The target is a tetratricopeptide repeat protein from Escherichia coli: MAALPKNIGYFRYTAIGIPIDVEAYKDACLYKGNFNLKVEAARALLREHPSEKNAQKALKAIEMALNEGAKDRTDWAAAAFRIKGEANDLLGNFSDALDAYEKALSFNPKIGVQRRVNALRKKLQRLK
The starting binder, which serves as the first parent: MSKKKKKKIKVEFDFTGLSRKTALENVEDHAEVFKKVFKDAKKTTVEITHFSDTEIIFILTAIYD

This is the structural model for those sequences.
Amino acid sequence: MAALPKNIGYFRYTAIGIPIDVEAYKDACLYKGNFNLKVEAARALLREHPSEKNAQKALKAIEMALNEGAKDRTDWAAAAFRIKGEANDLLGNFSDALDAYEKALSFNPKIGVQRRVNALRKKLQRLK
Amino acid sequence: MSKKKKKKIKVEFDFTGLSRKTALENVEDHAEVFKKVFKDAKKTTVEITHFSDTEIIFILTAIYD
């Protein structure tokens, strides 16, 4: 049984010599990168600064990546859906967050979101 | 001649749980995006400076004039 990635990696950007706008390059990874790079950049953005602004940027990048398809990067599918769930969760879109987390679990039951899924189910039942 | 202007960024990627092939593909993916961002540069280069079992570090350089 092949192990699914539990950690999709983490990357940092450091300007060297003459300063470069690292944030502009991170934005390019989010919107012009392939599926894998978009997932990595979105994860890095939320991990560094889990704000509503960054959640909106990460969600846009993930939705673009998923619409483009996960051709040669299918091993990142669980991570992509977890990040989609985390972004929607931060934005208060709890039904969409639950749907995304459940898709992440379908690819990797050990992706580490089960406790949040349980909490969201209770929350959404109460709001009905 | 004037000294060349260079814009450099170092990328550090922890690929724990992923393959070395995936790490190298990540470098290539970054190089493609970097070239698009700095398409006005005369040349862009990539240099891998560290490549362990869990981490790859590489430098992306855009060179002008």

Every structure and binding effect described here is a computed estimate, not a measurement, and would need experiments to confirm it.

## Trial 1: I59Q

In what direction, if any, would I59Q move binding to the target?

No clear direction; predicted binding stays about where it was, and the parent is unchanged. I59 sits on the binder's strand 3, where it rests against the target's I16. Q59 still reaches I16, and D29 on the binder's helix 1 picks up contact with the target's L37. Glutamine is polar but similar in length, which probably lets it keep the one contact this position has.

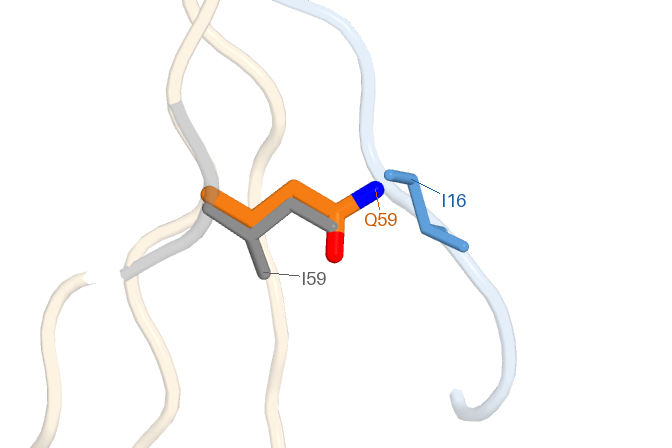
The I59Q mutation in close-up, with the old side chain gray, the new one orange and the target's I16 blue. Here and below, any dashes link polar atoms that lie close in one sampled model; a bond that most other predictions lack is treated as absent in the text.

## Trial 2: K6Q

Would K6Q strengthen how the binder grips the target?

No, predicted binding stays roughly the same, so the parent stands. K6, on the binder's strand 1, only grazes the target's I18, and Q6 does no more. Elsewhere, the salt bridge between the binder's E12 and the target's R12 disappears, while D29 gains contact with the target's L37. With so little contact at position 6, swapping a charged side chain for a neutral one probably matters little.

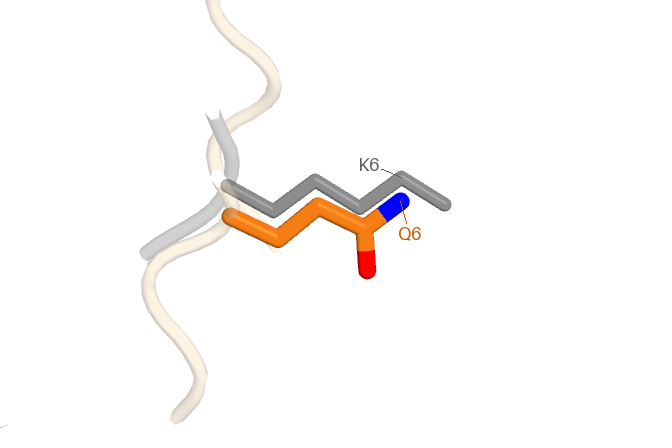
The K6Q mutation in close-up, with no target residue close enough to be drawn.

## Trial 3: F13L

Does binding survive F13L intact?

No, it is predicted to weaken, and the parent is kept. F13, on strand 1, touches the target's G9, F11 and E40; L13 keeps only F11. The whole pose shifts too. K8 loses its backbone hydrogen bond and its packing with the target's I16, and I9 lets go of Y13, while K7 gains I18 and a salt bridge to D21, which I9 now touches as well. Leucine is smaller and has no aromatic ring, so it likely fills this spot less well.

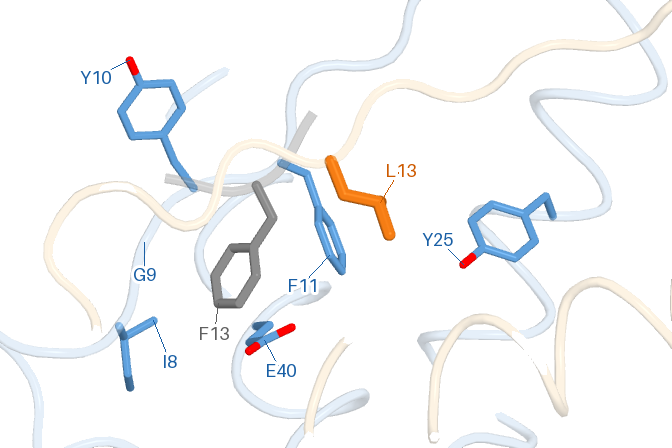
The F13L mutation in close-up, with the target's I8, G9, Y10, F11, Y25 and E40.

## Trial 4: K10R and D14F

Say whether K10R and D14F together raise binding.

They don't; the pair is predicted to lower it, and neither mutation is carried forward. In the parent, both residues lie on strand 1 and make backbone hydrogen bonds, K10 with the target's T14 and D14 with its Y10. K10 also packs against T14 and I16. The model doesn't settle on a trustworthy pose for the new design, so there are no contacts to explain the drop, and nothing shows which mutation is responsible.

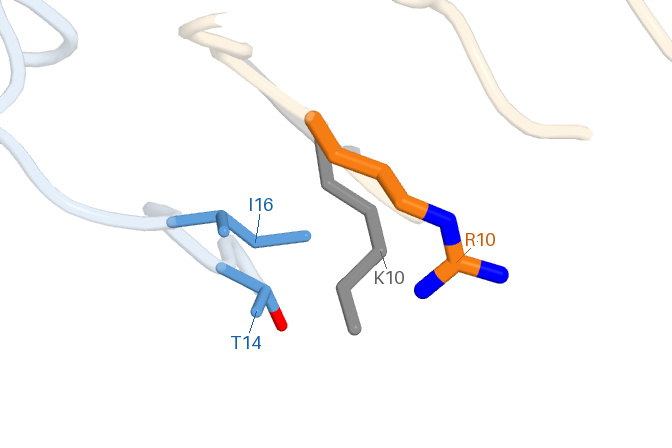
The K10R mutation in close-up, with the target's T14 and I16.

## Trial 5: D14A and L18M

Does combining D14A with L18M do anything to binding at all?

Yes, it is predicted to weaken it, so the parent remains. D14 loses its backbone hydrogen bond with the target's Y10, and A14 merely brushes G9, Y10 and R12. In the loop after strand 1, L18 touches the target's P5 and W76, whereas M18 keeps only W76. The pose shifts, costing the backbone hydrogen bonds from K8 to I16 and from K10 to T14, as well as I9's contact with Y13. New contacts from K6, N26 and V37 don't make up for this. Losing strand pairing is a likely cause, but the two mutations can't be separated.

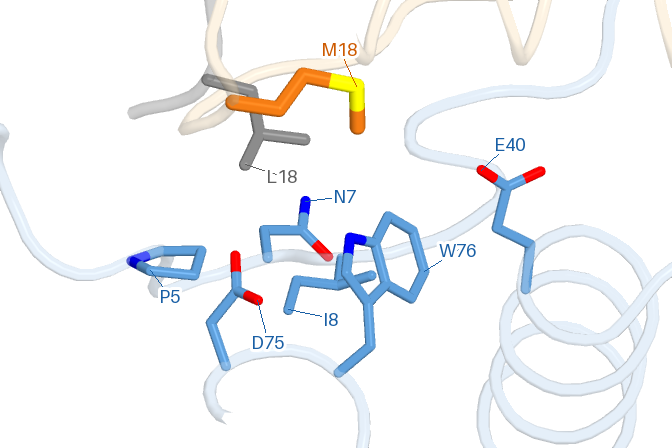
The L18M mutation in close-up, with the target's P5, N7, I8, E40, D75 and W76.

## Trial 6: V11D

In what direction, if any, would V11D move binding to the target?

Sharply downward, by prediction, and the parent is kept. V11, on strand 1, packs against two aromatic residues of the target, F11 and Y13. No reliable pose emerges with D11. A negative charge is probably a poor match for a place where a small greasy side chain meets aromatic rings.

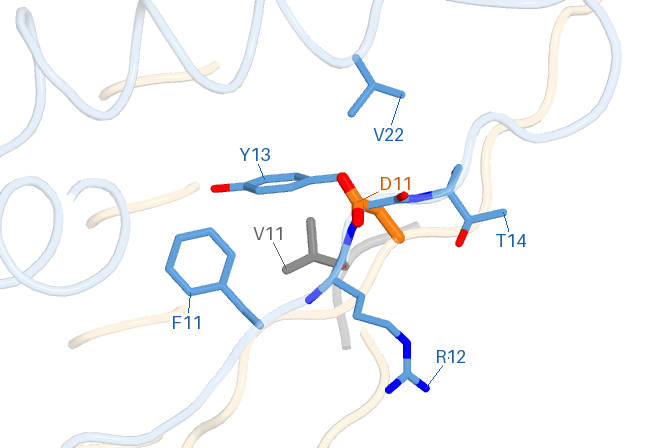
The V11D mutation laid onto the earlier design's pose, with the target's F11, R12, Y13, T14 and V22.

## Trial 7: T22D

Would T22D strengthen how the binder grips the target?

Yes, it is predicted to strengthen binding, and the design with D22 becomes the new parent. T22, on helix 1, just grazes the target's W76, and D22 holds no steady contact with the target at all. The contacts therefore don't explain the gain.

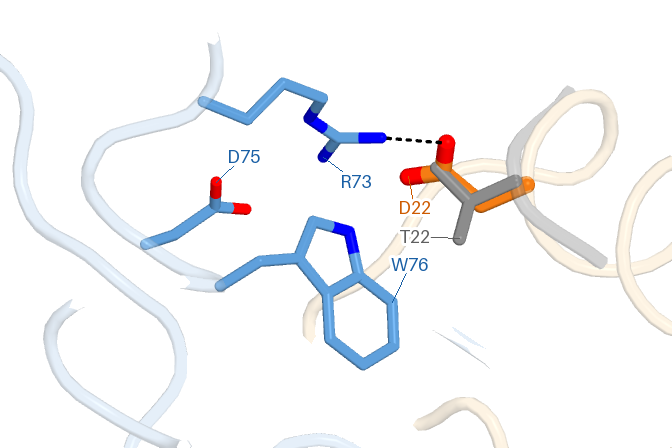
The T22D mutation in close-up, with the target's R73, D75 and W76.

## Trial 8: I9E

Does binding survive I9E intact?

No, it is predicted to weaken badly, and the parent stays. I9 points from strand 1 to the target's Y13, V22 and Y25. With E9, the model finds no pose it can trust. The likely reason is that a charged side chain is unwelcome in this largely hydrophobic setting.

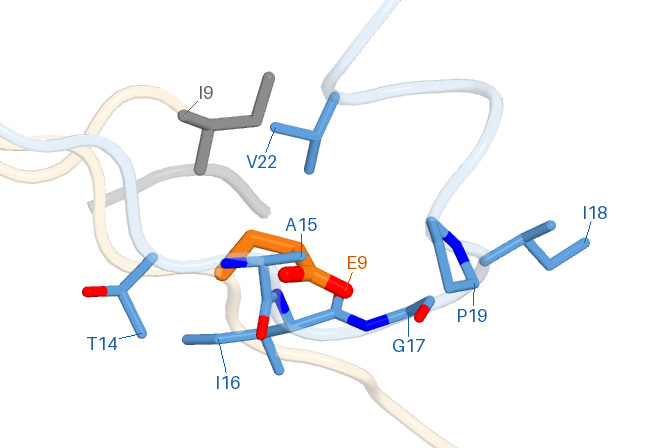
The I9E mutation laid onto the earlier design's pose, with the target's T14, A15, I16, G17, I18, P19 and V22.

## Trial 9: I9H and D29H

Say whether I9H and D29H together raise binding.

They don't; predicted binding falls a long way, and both are dropped. I9 has the same three hydrophobic or aromatic neighbors as before, while D29, on helix 1, hydrogen-bonds to the target's N34 and touches L37. Again no dependable pose appears. Histidine is more polar than isoleucine, which may hurt at position 9, but this design can't rule out D29H as the culprit.

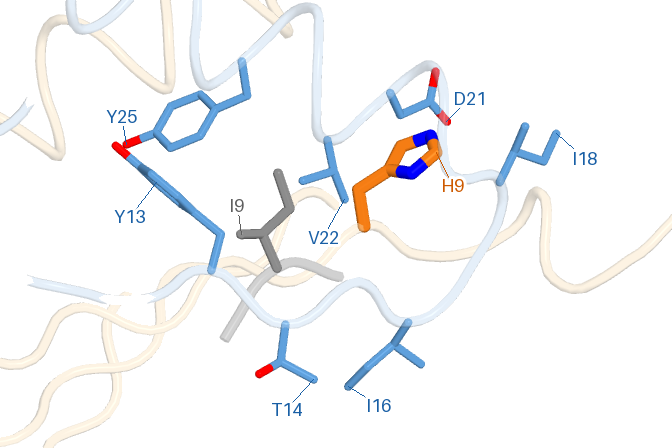
The I9H mutation laid onto the earlier design's pose, with the target's Y13, T14, I16, I18, D21, V22 and Y25.

## Trial 10: I9L

Does I9L do anything to binding at all?

Yes, it is predicted to strengthen it, and L9 joins D22 in the new parent. L9 keeps the target's Y13 and Y25 but gives up V22. K7 gains I20, while L18 loses I8, N26 loses its hydrogen bond to E40, and L60 loses Y25. The contact list shrinks overall, so it doesn't account for the gain. What can be said is that leucine stays hydrophobic and matches isoleucine in size, differing only in shape.

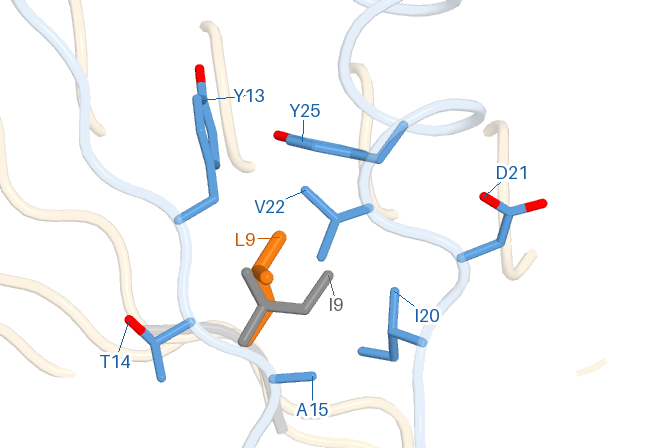
The I9L mutation in close-up, with the target's Y13, T14, A15, I20, D21, V22 and Y25.

## Trial 11: V11I

In what direction, if any, would V11I move binding to the target?

Downward, by prediction, so V11 stays. I11 packs against the target's Y13 just as V11 does. Around it, N26 gains a hydrogen bond to E40, V33 gains L37, and H30 trades its hydrogen bond to Y13 for one to Y25. None of this clearly explains the loss; the slightly larger side chain may simply fit less well.

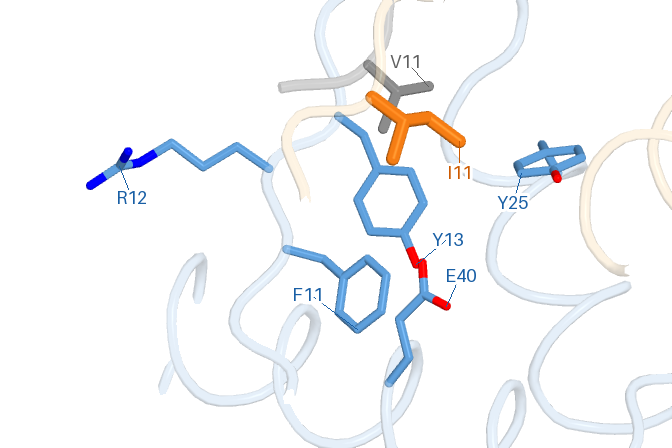
The V11I mutation in close-up, with the target's F11, R12, Y13, Y25 and E40.

## Trial 12: V37I and F38I

Would V37I and F38I together strengthen how the binder grips the target?

No, they are predicted to weaken the grip severely, and the parent is kept. At the end of helix 1, I37 improves on V37's faint touch and packs against the target's Y25 and A28. In the loop just after it, F38 packs against I20, but I38 scarcely reaches it. K7 loses I20 too, and H30's hydrogen bond moves from Y13 to Y25. The smaller, non-aromatic side chain at 38 is a plausible cause, though the pair isn't separated.

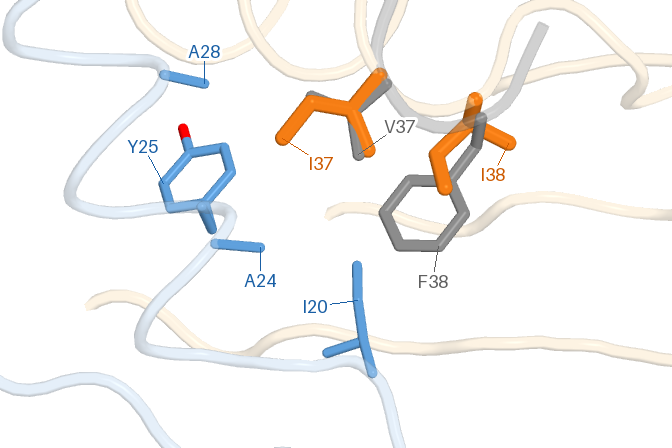
The V37I and F38I mutations in close-up, with the target's I20, A24, Y25 and A28.

## Trial 13: K8Y

Does binding survive K8Y intact?

No, it is predicted to drop steeply, and K8 remains. K8, on strand 1, pairs with the target's I16 through a backbone hydrogen bond. Y8 loses that bond and only skims T14 and I20. L9 gains I20, V33 gains L37, and H30 switches its hydrogen bond from Y13 to Y25, none of which rescues the design. The bulky ring probably disturbs the strand pairing.

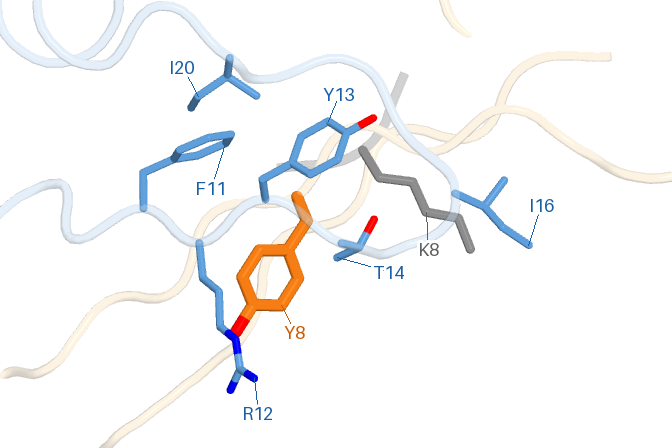
The K8Y mutation in close-up, with the target's F11, R12, Y13, T14, I16 and I20.

## Trial 14: D14F and V33L

Say whether D14F and V33L together raise binding.

They don't; they are predicted to lower it, and the parent is unchanged. Yet the contacts grow. F14 keeps the backbone hydrogen bond with the target's Y10 and packs against Y10 and R12. On helix 1, L33 holds on to V33's partners, Y25, A28 and C29, and adds K32 and L37. I59 gains I16, and H30 again swaps Y13 for Y25 as its hydrogen-bond partner. The contacts don't explain the loss, and neither mutation can be singled out.

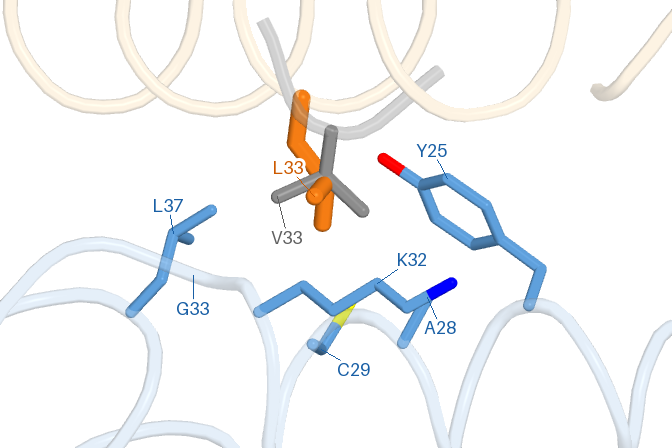
The V33L mutation in close-up, with the target's Y25, A28, C29, K32, G33 and L37.

## Trial 15: K7L and E55K

Does combining K7L with E55K do anything to binding at all?

Yes, it is predicted to weaken it greatly, and both are left behind. K7, on strand 1, packs against the target's I18 and I20; L7 keeps only I18. Position 55, on strand 3, has no steady target contact before or after. L9, V11 and F13 each gain a contact, but E12 loses its packing on R12, D29 loses L37, and H30 loses its hydrogen bond to Y13. The shorter side chain at 7 may reach less far, but E55K also reverses a charge, so the blame stays open.

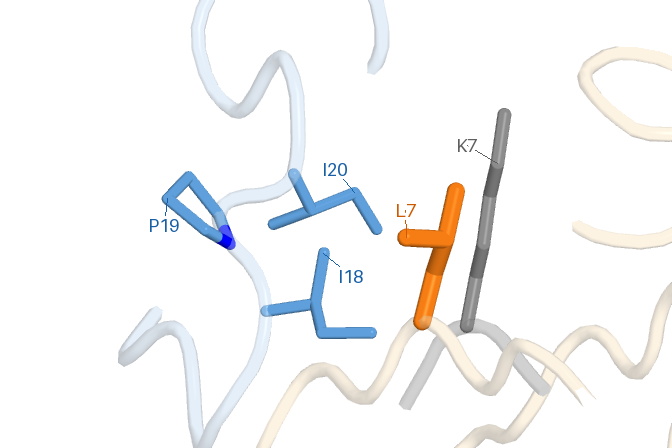
The K7L mutation in close-up, with the target's I18, P19 and I20.

## Trial 16: N26L and D29A

In what direction, if any, would N26L and D29A together move binding to the target?

Upward, by prediction, and both mutations enter the new parent. On helix 1, N26 packs against the target's F11, while L26 instead meets N36, L37 and E40. D29 hydrogen-bonds to N34 and packs against N34 and L37; A29 keeps only L37. D22 also gains contact with W76. Two less polar side chains beside L37 plausibly help, but the gain belongs to the pair.

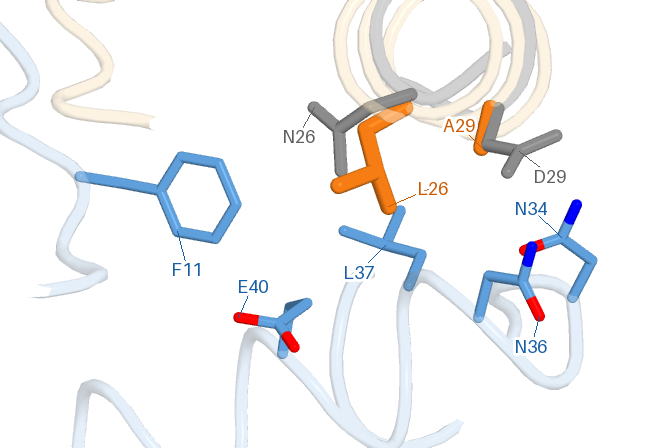
The N26L and D29A mutations in close-up, with the target's F11, N34, N36, L37 and E40.

## Trial 17: K8M

Would K8M strengthen how the binder grips the target?

No, predicted binding stays roughly where it was, so K8 is retained. M8 keeps the backbone hydrogen bond with the target's I16. H30 loses its packing on Y25 and trades its hydrogen bond to Y13 for one to Y25. The lysine's charge seems to matter little here, provided the strand pairing holds.

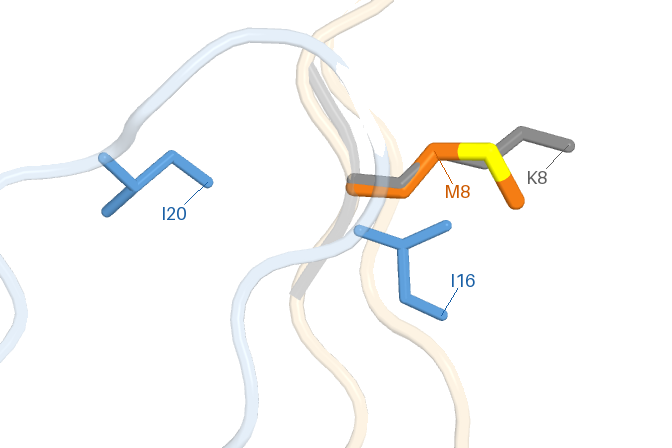
The K8M mutation in close-up, with the target's I16 and I20.

## What this target wants from a binder

The best design overall is the parent left standing after the last trial. It carries T22D, I9L, N26L and D29A, and is predicted to bind far better than the start: MSKKKKKKLKVEFDFTGLSRKDALELVEAHAEVFKKVFKDAKKTTVEITHFSDTEIIFILTAIYD

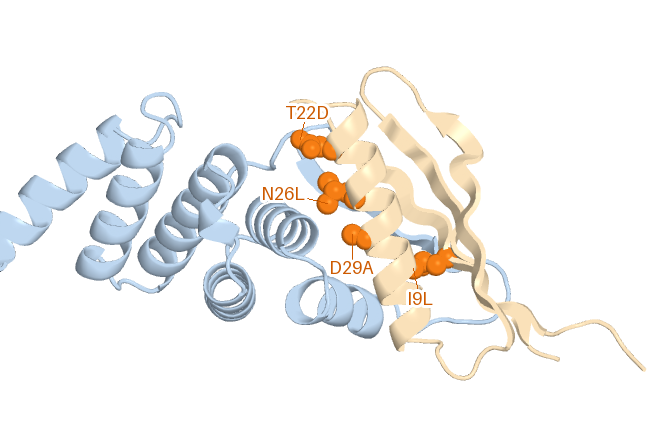
The whole final complex, with the target pale blue, the binder pale orange and the side chains that differ from the start shown as orange spheres.

The predictions favor a binder whose strand 1 pairs with the target's strand from G9 to I16 through backbone hydrogen bonds at positions 8, 10, 12 and 14. Position 8 accepts lysine or methionine, but tyrosine costs the pairing and much of the predicted binding.

Between those positions, side chains do the work. Position 9 wants a hydrophobic residue, leucine over isoleucine, beside the target's Y13 and Y25; glutamate there is strongly disfavored. Position 11 favors valine over both the larger isoleucine and, far more clearly, aspartate. Position 13 favors phenylalanine over leucine, against F11.

On helix 1, leucine at 26 with alanine at 29 suits the area around the target's L37, though only as a tested pair. Aspartate at 22 is favored for reasons the contacts don't reveal.

Some lessons stay tentative. Keeping K7, F38 and D14 looks wise, but every change there came with another mutation. Positions 6 and 59 tolerate glutamine, so they offer little to gain or lose from that swap. Above all, the predictions advise against putting charge into the hydrophobic stretch at 9 and 11, and against judging a design by its number of contacts alone.